The starting design is a 68-residue minibinder that sets two helices against a SUEL-type lectin domain-containing protein from Astrocoeniina, meeting it mostly along loops. All structures and outcomes here are computed rather than measured, with the effect of each substitution inferred from a predicted interface.

Target: MRAPWELRFICWCLSWLFTAFGFPFESNLTEWVRQANATALGCEGHMLTLSCAGQEEGLKINSAFWGRNDLKTCIPDKPREQMKMCSPVEPLYAVKKLRHVCEGQPTCGFPVSDAFFEKPLCPGVSKFLKVVYDCRMMSGMGAK

Starting design: QQEYQELQQQLRDLQQQYQDYMRQNSGSSSKAKKRRKQYYKIYKEMVRELKEEMREEQQRQQRRRRRQ

Predicted structure:
């Protein structure tokens, strides 16, 4: 059954459940307010910065694509010449590189370029980087 | 007019790039087949996007003709 449709207040239903069953729960609320996966886009030739909201959070890189797989992202000055298909030879290389450089840090900035990825890819093609990441509370150990 | 012709040329260039890739990557290994399949998925989507833009350009040109 639906909650009262005039006042769709999620807090009302959650309050009822907490008192009825007596479980002490921050964990569900923490999970509920946790930031969802974020997506970042960087065009070749520009800086891209990945950031978590708090300094106690570290970046977790879930996936990354370095190349060109569409005709609408990062449209270059010479689209006919520069918007060609570009599929990376090793699909996991970009995510591995970003994990090595960025994972665990609260913020990470880098140039979106062949130089950063240490391999030329599709010379002359206007490439872009799409990154799916989230932020996780660091262990607090400060292991340096 | 010029915009539609440029889109047509871009489609021809894309088709040529696809054909060149398939010729150069014609191996029978499972890795080669997987690469060709992934490349075809990219090709198919980009062709779809380009044809959609061509259709929108035709509609813009038809609107201009009606206003004359």
């Amino acid at each position: 059954m639906r909650a009262p449709w005039e006042l769709r207040f999620i807090c009302w239903c959650l309050s009822w459940l907490f008192t009825a069953f007596g479980f002490p729960f921050e964990s569900n609320l923490t999970e509920w307010v946790r930031q969802a996966n974020a997506t970042a886009l960087g065009c070749e030739g520009h800086m891209l910065t990945l950031s978590c909201a708090g300094q106690e959070e570290g970046l977790k890189i879930n996936s990354a694509f370095w190349g060109r797989n569409d005709l609408k992202t990062c449209i270059p000055d010479k689209p006919r010449e520069q918007m060609k298909m570009c599929s990376p030879v090793e699909p996991l290389y970009a995510v591995k590189k970003l994990r090595h450089v960025c994972e665990g840090q609260p913020t990470c900035g880098f140039p979106v370029s062949d130089a950063f990825f240490e391999k030329p890819l599709c010379p002359g093609v206007s490439k872009f980087l799409k990154v799916v990441y989230d932020c996780r509370m660091m262990s607090g150990m400060g292991a340096k | 007019q010029q915009e539609y012709q440029e889109l047509q040329q871009q489609l021809r260039d894309l088709q040529q790039q696809y054909q060149d890739y398939m010729r150069q990557n014609s191996g029978s290994s499972s890795k080669a087949k997987k690469r060709r399949k992934q490349y075809y998925k990219i090709y198919k989507e980009m062709v779809r996007e380009l044809k959609e833009e061509m259709r929108e350009e035709q509609q813009r040109q038809q609107r201009r003709r009606r206003r004359q």

On the binder's first helix, Q9 rests against target R80, and D13 forms a salt bridge with the same arginine. Binder L14 and Q17 contact target M85, with Q17 also hydrogen bonding to its backbone. From the second helix, Y39, I42, Y43 and M46 close around that methionine, while E49 and L50 meet the target at D70 and L71. Each mutant is made from, and compared with, the parent sequence, meaning the best design up to that point.

The L14M substitution is predicted to compromise affinity for the target. Binder L14 lies against target M85, whereas the mutant cannot be placed on the target with confidence. Methionine is also hydrophobic but longer and more flexible, and the contacts do not reveal why it fares worse in this setting. The parent sequence is kept.

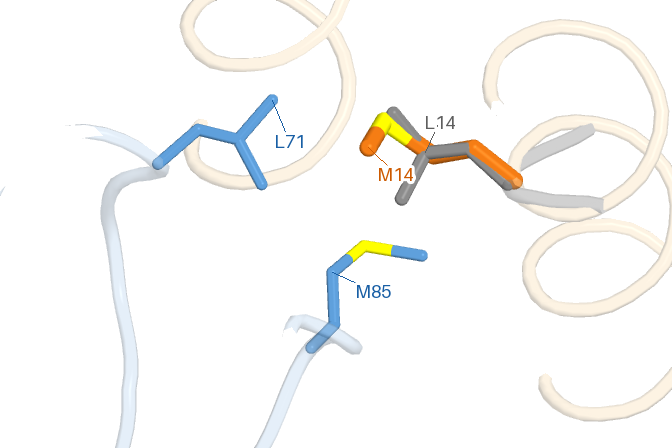
L14M is overlaid on the parent's pose near target L71 and M85, with the old side chain gray, the new one orange and target residues blue. Each close-up shows one of several predicted models, with close polar atoms joined by dashes; the text goes by what most predictions agree on, which may be fewer bonds.

On this prediction, Y43T/E49Q would make binding weaker. In the parent, binder Y43 contacts target M85, and E49 hydrogen bonds to the backbone of target L71 while sitting close to the like charge of D70. The mutant has no reliable pose and is dropped. Threonine may be too short to replace the aromatic ring, but the two substitutions cannot be judged separately.

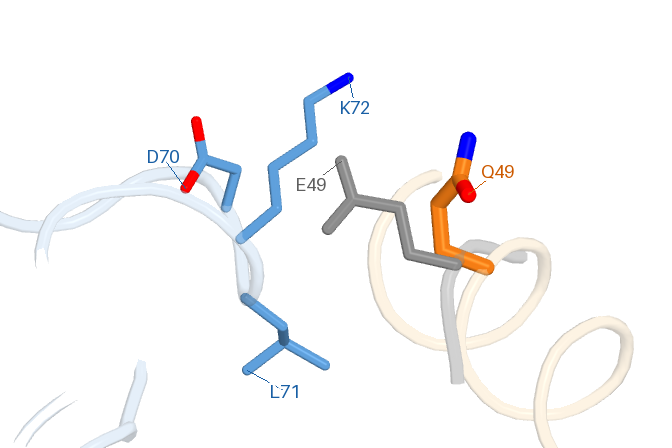
E49Q is overlaid on the parent's pose beside target D70, L71 and K72.

In terms of predicted binding, L14I/Q17Y is a large step backward from the parent sequence, which stays. Both original residues touch target M85, and Q17 adds a contact with K84 and the backbone hydrogen bond. No dependable complex emerges for the mutant. A rigid tyrosine ring would probably struggle to reproduce the glutamine's bond, although the isoleucine may also contribute.

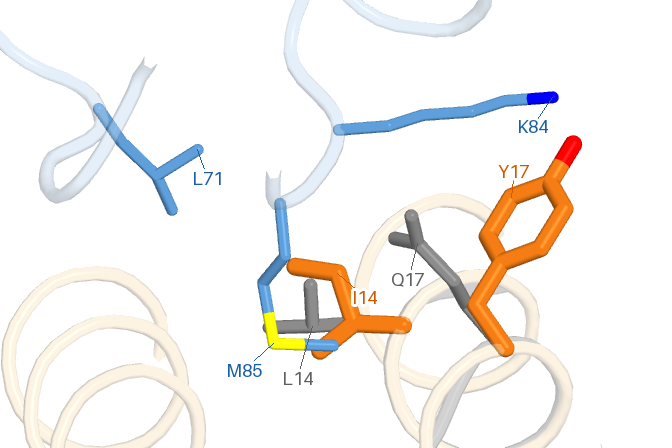
L14I and Q17Y are overlaid on the parent's pose with target L71, K84 and M85.

The expected effect of D13L/Q17V is that binding gets much weaker. The parent uses D13 for the salt bridge to target R80 and Q17 for the bond to the M85 backbone, and neither leucine nor valine has a side chain capable of such interactions. Losing these polar anchors could explain why the mutant's placement is uncertain. Neither substitution is retained.

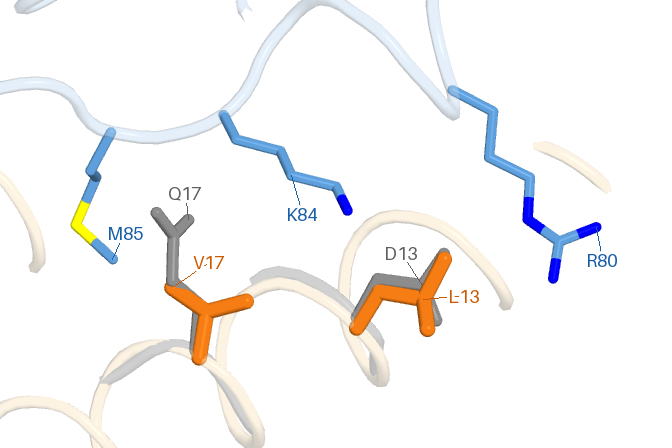
D13L and Q17V are overlaid on the parent's pose near target R80, K84 and M85.

The Q9E/D13H pair is expected to reduce affinity sharply. Both binder positions face target R80, and the pair effectively moves the negative charge one helical turn away, leaving a mostly neutral histidine in place of the salt bridge. The mutant finds no convincing pose and is discarded, which suggests that the location of the acid matters.

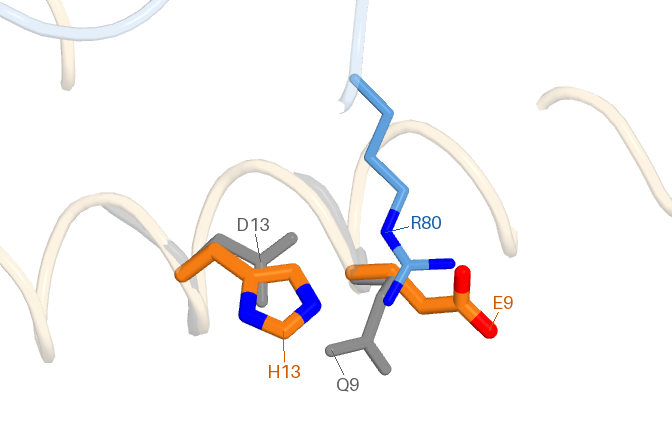
Q9E and D13H are overlaid on the parent's pose next to target R80.

According to the prediction, E49I would make binding far weaker. Isoleucine removes the like-charge pairing of binder E49 with target D70, but it also lacks a polar group to bond with the L71 backbone, and the mutant has no well-defined position. The hydrogen bond appears to be worth more than relief from repulsion, so E49 stays.

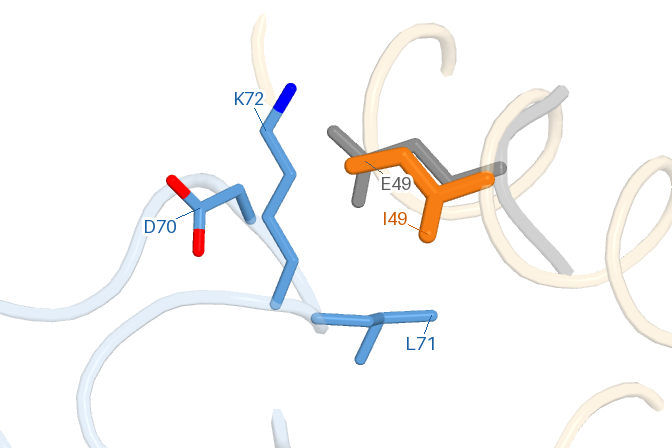
E49I is overlaid on the parent's pose among target D70, L71 and K72.

For modelled binding, Q10M is an improvement over the parent sequence. Binder Q10, on the first helix, only grazes target L71, P79, R80 and M83, whereas methionine settles against R80. These target residues offer considerable nonpolar surface, including the aliphatic stem of the arginine, which plausibly suits a hydrophobic side chain better than an amide. Q10M is carried forward.

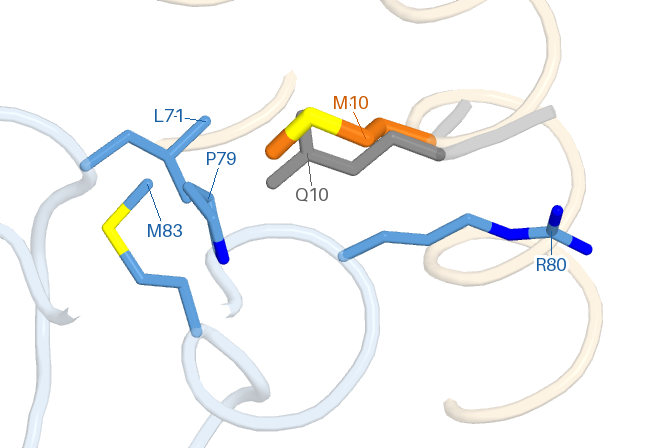
Q10M is shown with target L71, P79, R80 and M83.

The predicted effect of L14I is that binding gets stronger. Where leucine touches only target M85, isoleucine also reaches L71, and binder M46 picks up a contact with target R68. The altered branching seems to fit the space between the two hydrophobic target residues in this background. The result also points to Q17Y as the probable liability in the earlier pair, and I14 joins the parent sequence.

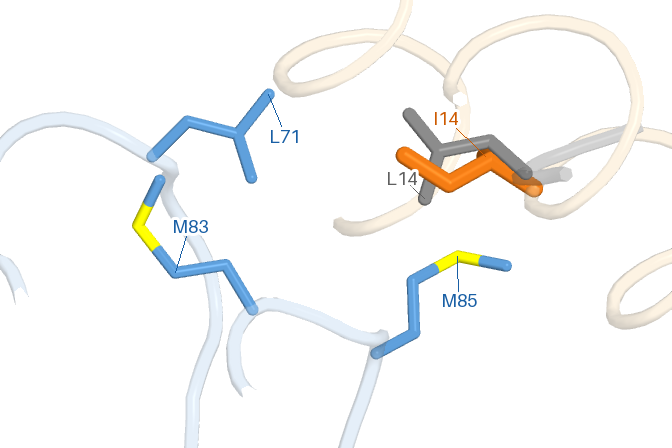
L14I is shown with target L71, M83 and M85.

The M10L/Y18W/Y43L combination is predicted to compromise affinity severely. In the parent, binder M10 lies against target R80 and M83, Y18 brushes M85, and Y43 sits firmly on it. The mutant yields no trustworthy arrangement and is set aside. It is another losing mutant that lacks the Y43 ring, but any of the three substitutions could be responsible.

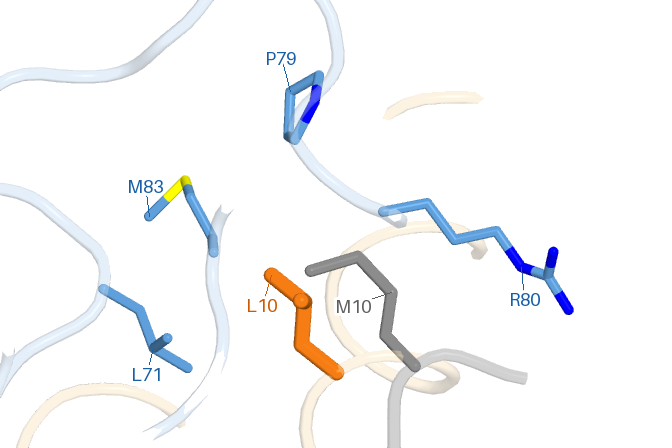
M10L is shown with target L71, P79, R80 and M83.

On this prediction, Q17W would make binding much weaker. Binder Q17 both contacts target M85 and hydrogen bonds to its backbone, and with tryptophan there the complex is no longer confidently modelled. This single substitution isolates position 17, where a slim amide apparently fits the target loop in a way that a bulky indole cannot. The parent is unchanged.

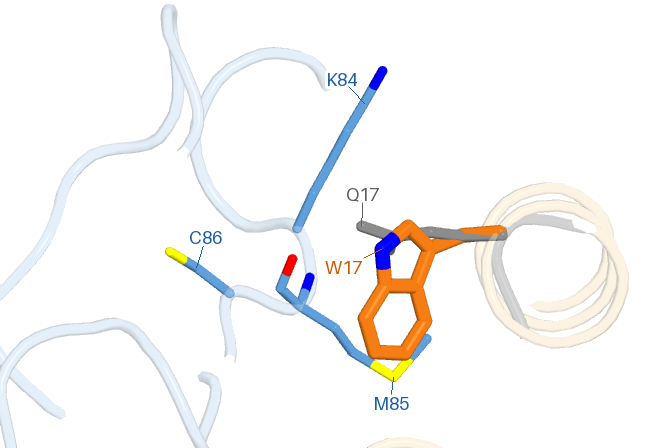
Q17W is overlaid on the parent's pose beside target K84, M85 and C86.

In terms of expected binding, Q19R/Q38R is a gain over the parent sequence. Binder position 19 makes no lasting target contact with either residue. On the second helix, Q38 only skims target S87, P88 and P91, while the longer arginine lies against P91, although I14 loses its contact with target L71. The proline contact is a plausible source of the gain, but neither substitution is tested alone. Both are carried forward.

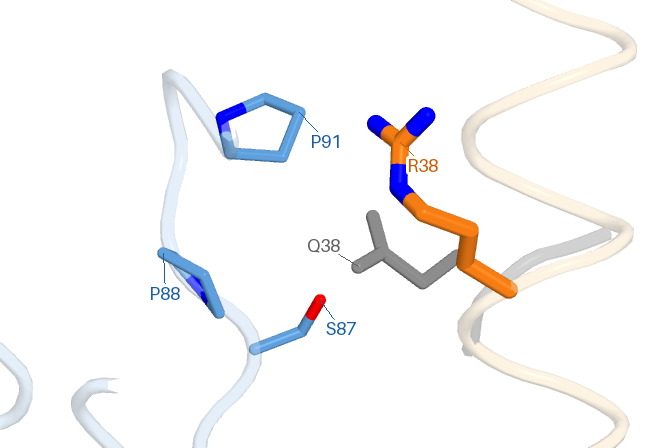
Q38R is shown with target S87, P88 and P91.

The modelled effect of R38Y/E49Q is that binding gets weaker. Tyrosine extends the contact of binder position 38 from target P91 to S87 and P88. Glutamine at 49 keeps the bond to the L71 backbone, removes the charge beside D70 and adds a contact with K72. These changes look favorable, so the contacts do not account for the loss, and the parent is retained.

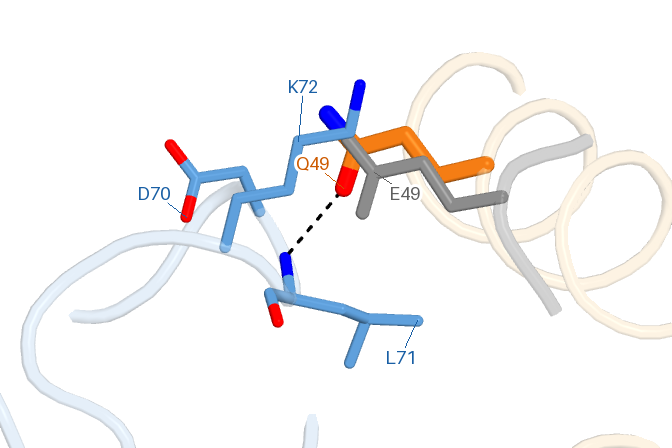
E49Q is shown with target D70, L71 and K72.

The Q17R/R38K pair is computed to lower affinity greatly. The parent's Q17 touches target K84 and bonds to the M85 backbone, and its R38 rests on P91, but the mutant has no credible pose. Arginine at 17 would bring extra length and a positive charge near target K84, which may be the larger problem, though the lysine's share is unknown. Both substitutions are dropped.

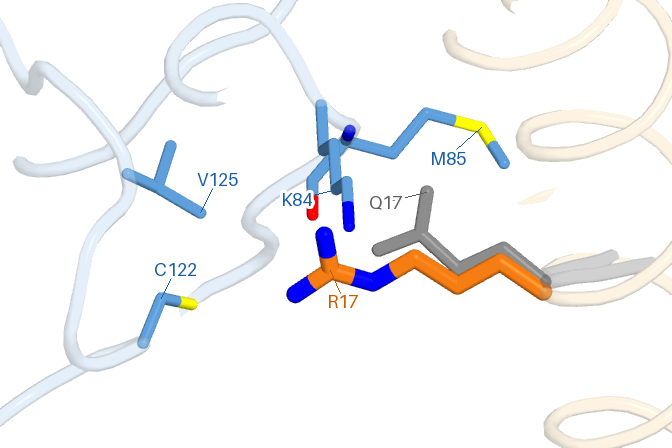
Q17R is overlaid on the parent's pose with target K84, M85, C122 and V125.

By this prediction, Y18F/E49R would make binding far weaker. Binder Y18 has only a glancing contact with target M85, while E49 holds the L71 backbone. Arginine might be expected to pair with target D70, yet the mutant cannot be positioned reliably. It may be too long to preserve the backbone bond, or be repelled by target K72, and Y18F cannot be excluded as a cause. The parent stands.

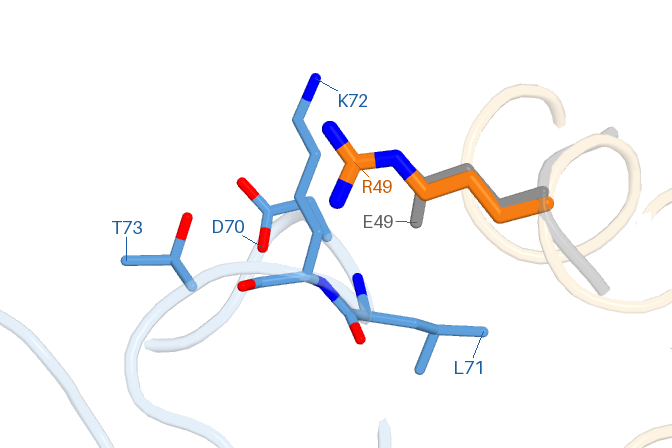
E49R is overlaid on the parent's pose near target D70, L71, K72 and T73.

In terms of predicted binding, M10W/E49Q is an advance on the parent sequence. Binder M10 contacts target R80 and M83, and the broader tryptophan covers L71 and P79 as well. Q49 preserves the bond to the L71 backbone without placing a negative charge next to D70. Both changes make chemical sense, but E49Q also appears in losing mutants, so the gain can be assigned only to the pair. Both enter the parent sequence.

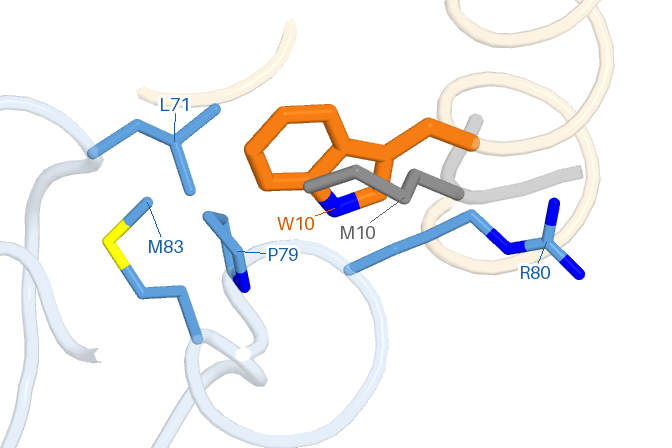
M10W is shown with target L71, P79, R80 and M83.

The expected effect of R38L is that binding gets neither stronger nor weaker. Leucine keeps the arginine's contact with target P91 and adds P88. Elsewhere, binder R35 gains a hydrogen bond to the backbone of target V89, and I42 reaches F65. The additions bring no clear benefit, but the tie suggests that a positive charge is not essential at position 38. R38 is kept.

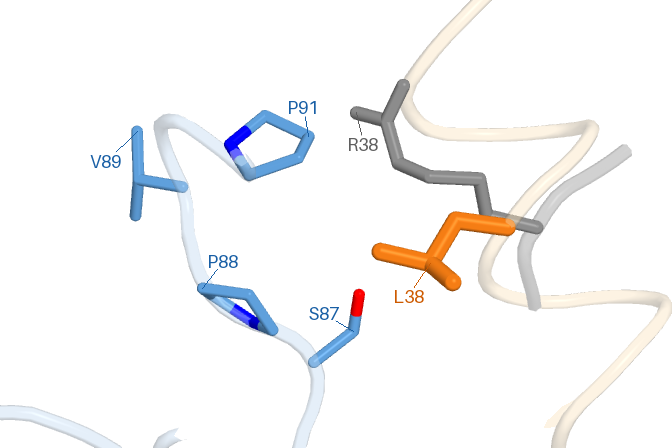
R38L is shown with target S87, P88, V89 and P91.

The I14M/K34E/R67Q combination is predicted to boost affinity for the target. Binder I14 touches only target M85 in this parent, and methionine spans both M85 and L71, while Q17 loses its contact with target K84. Positions 34 and 67 have no persistent target contact before or after, although the lower positive charge could matter near a site containing several basic residues. Methionine at 14 loses in the starting design, so either its value depends on neighbors such as W10 or the other substitutions supply the gain. All three are carried forward.

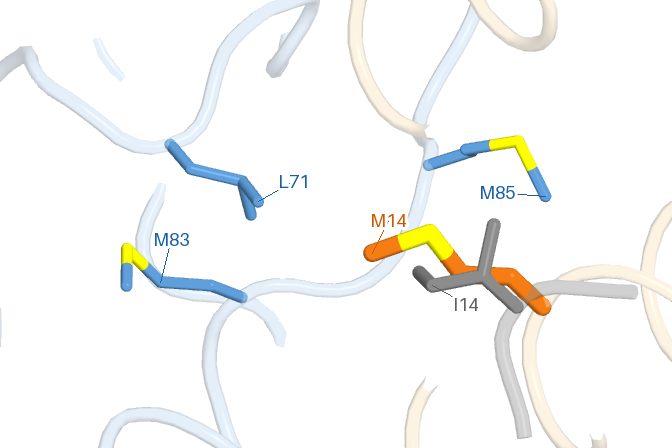
I14M is shown with target L71, M83 and M85.

On this prediction, Y43M would make binding much weaker. Methionine still touches target M85, as the tyrosine does, but binder M14 and Q17 lose their side-by-side contact with that residue, and Y39 loses target S87. The rigid ring therefore seems to organize the surrounding interface, consistent with the losses in mutants carrying threonine or leucine here. Y43 is retained.

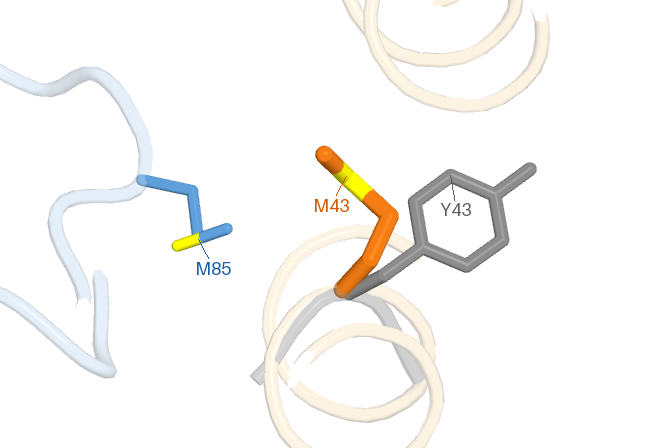
Y43M is shown with target M85.

For computed binding, Q9E is neither a gain nor a loss relative to the parent sequence. Binder Q9 rests against target R80, and glutamate turns that contact into a salt bridge. With D13 already paired to this arginine, another acid may add little. The tie also implicates D13H in the earlier Q9E/D13H loss, although the background differs. Q9 stays.

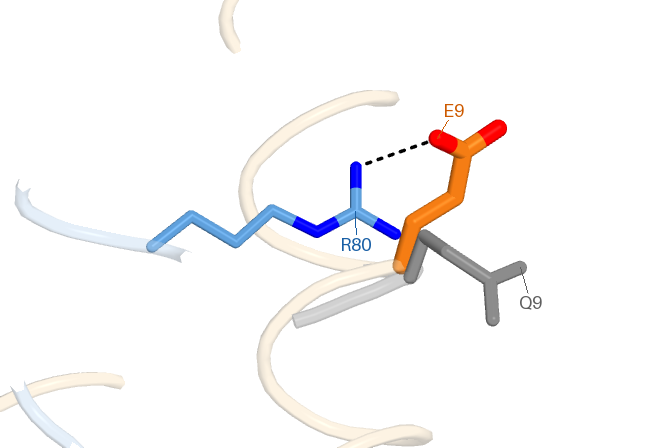
Q9E is shown with target R80.

The best design overall carries Q10W/L14M/Q19R/K34E/Q38R/E49Q/R67Q relative to the start. Its interface is modelled with confidence, and it is predicted to bind far better than the starting design.

Final design: QQEYQELQQWLRDMQQQYRDYMRQNSGSSSKAKERRKRYYKIYKEMVRQLKEEMREEQQRQQRRRRQQ

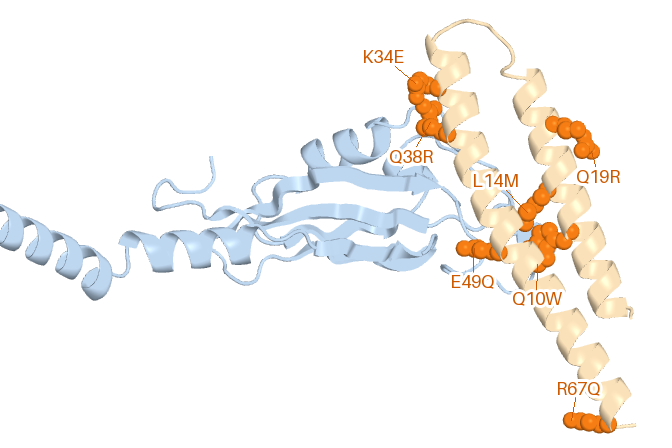
The whole final complex is shown with the target pale blue, the binder pale orange and the side chains that differ from the start as orange spheres.

The predictions favor a binder that encloses target M85 in hydrophobic side chains, here M14, Y39, I42, Y43 and M46. Binder position 43 does best with tyrosine, while the preferred aliphatic residue at 14 appears to depend on its surroundings. Position 10 favors a large hydrophobic side chain, with tryptophan covering target L71, P79, R80 and M83. Position 38 accepts arginine or leucine against target P91.

Around this core, the predictions favor precisely placed polar groups: aspartate at binder position 13 for target R80, glutamine at 17 for the M85 backbone, and glutamine or glutamate at 49 for the L71 backbone. The changes to avoid are hydrophobic or long basic residues at 17 and 49, removal of the acid at 13, and loss of the ring at 43, although several of these are seen only in combination. Extra contacts at the edges, including another salt bridge to target R80, do not by themselves improve predicted binding.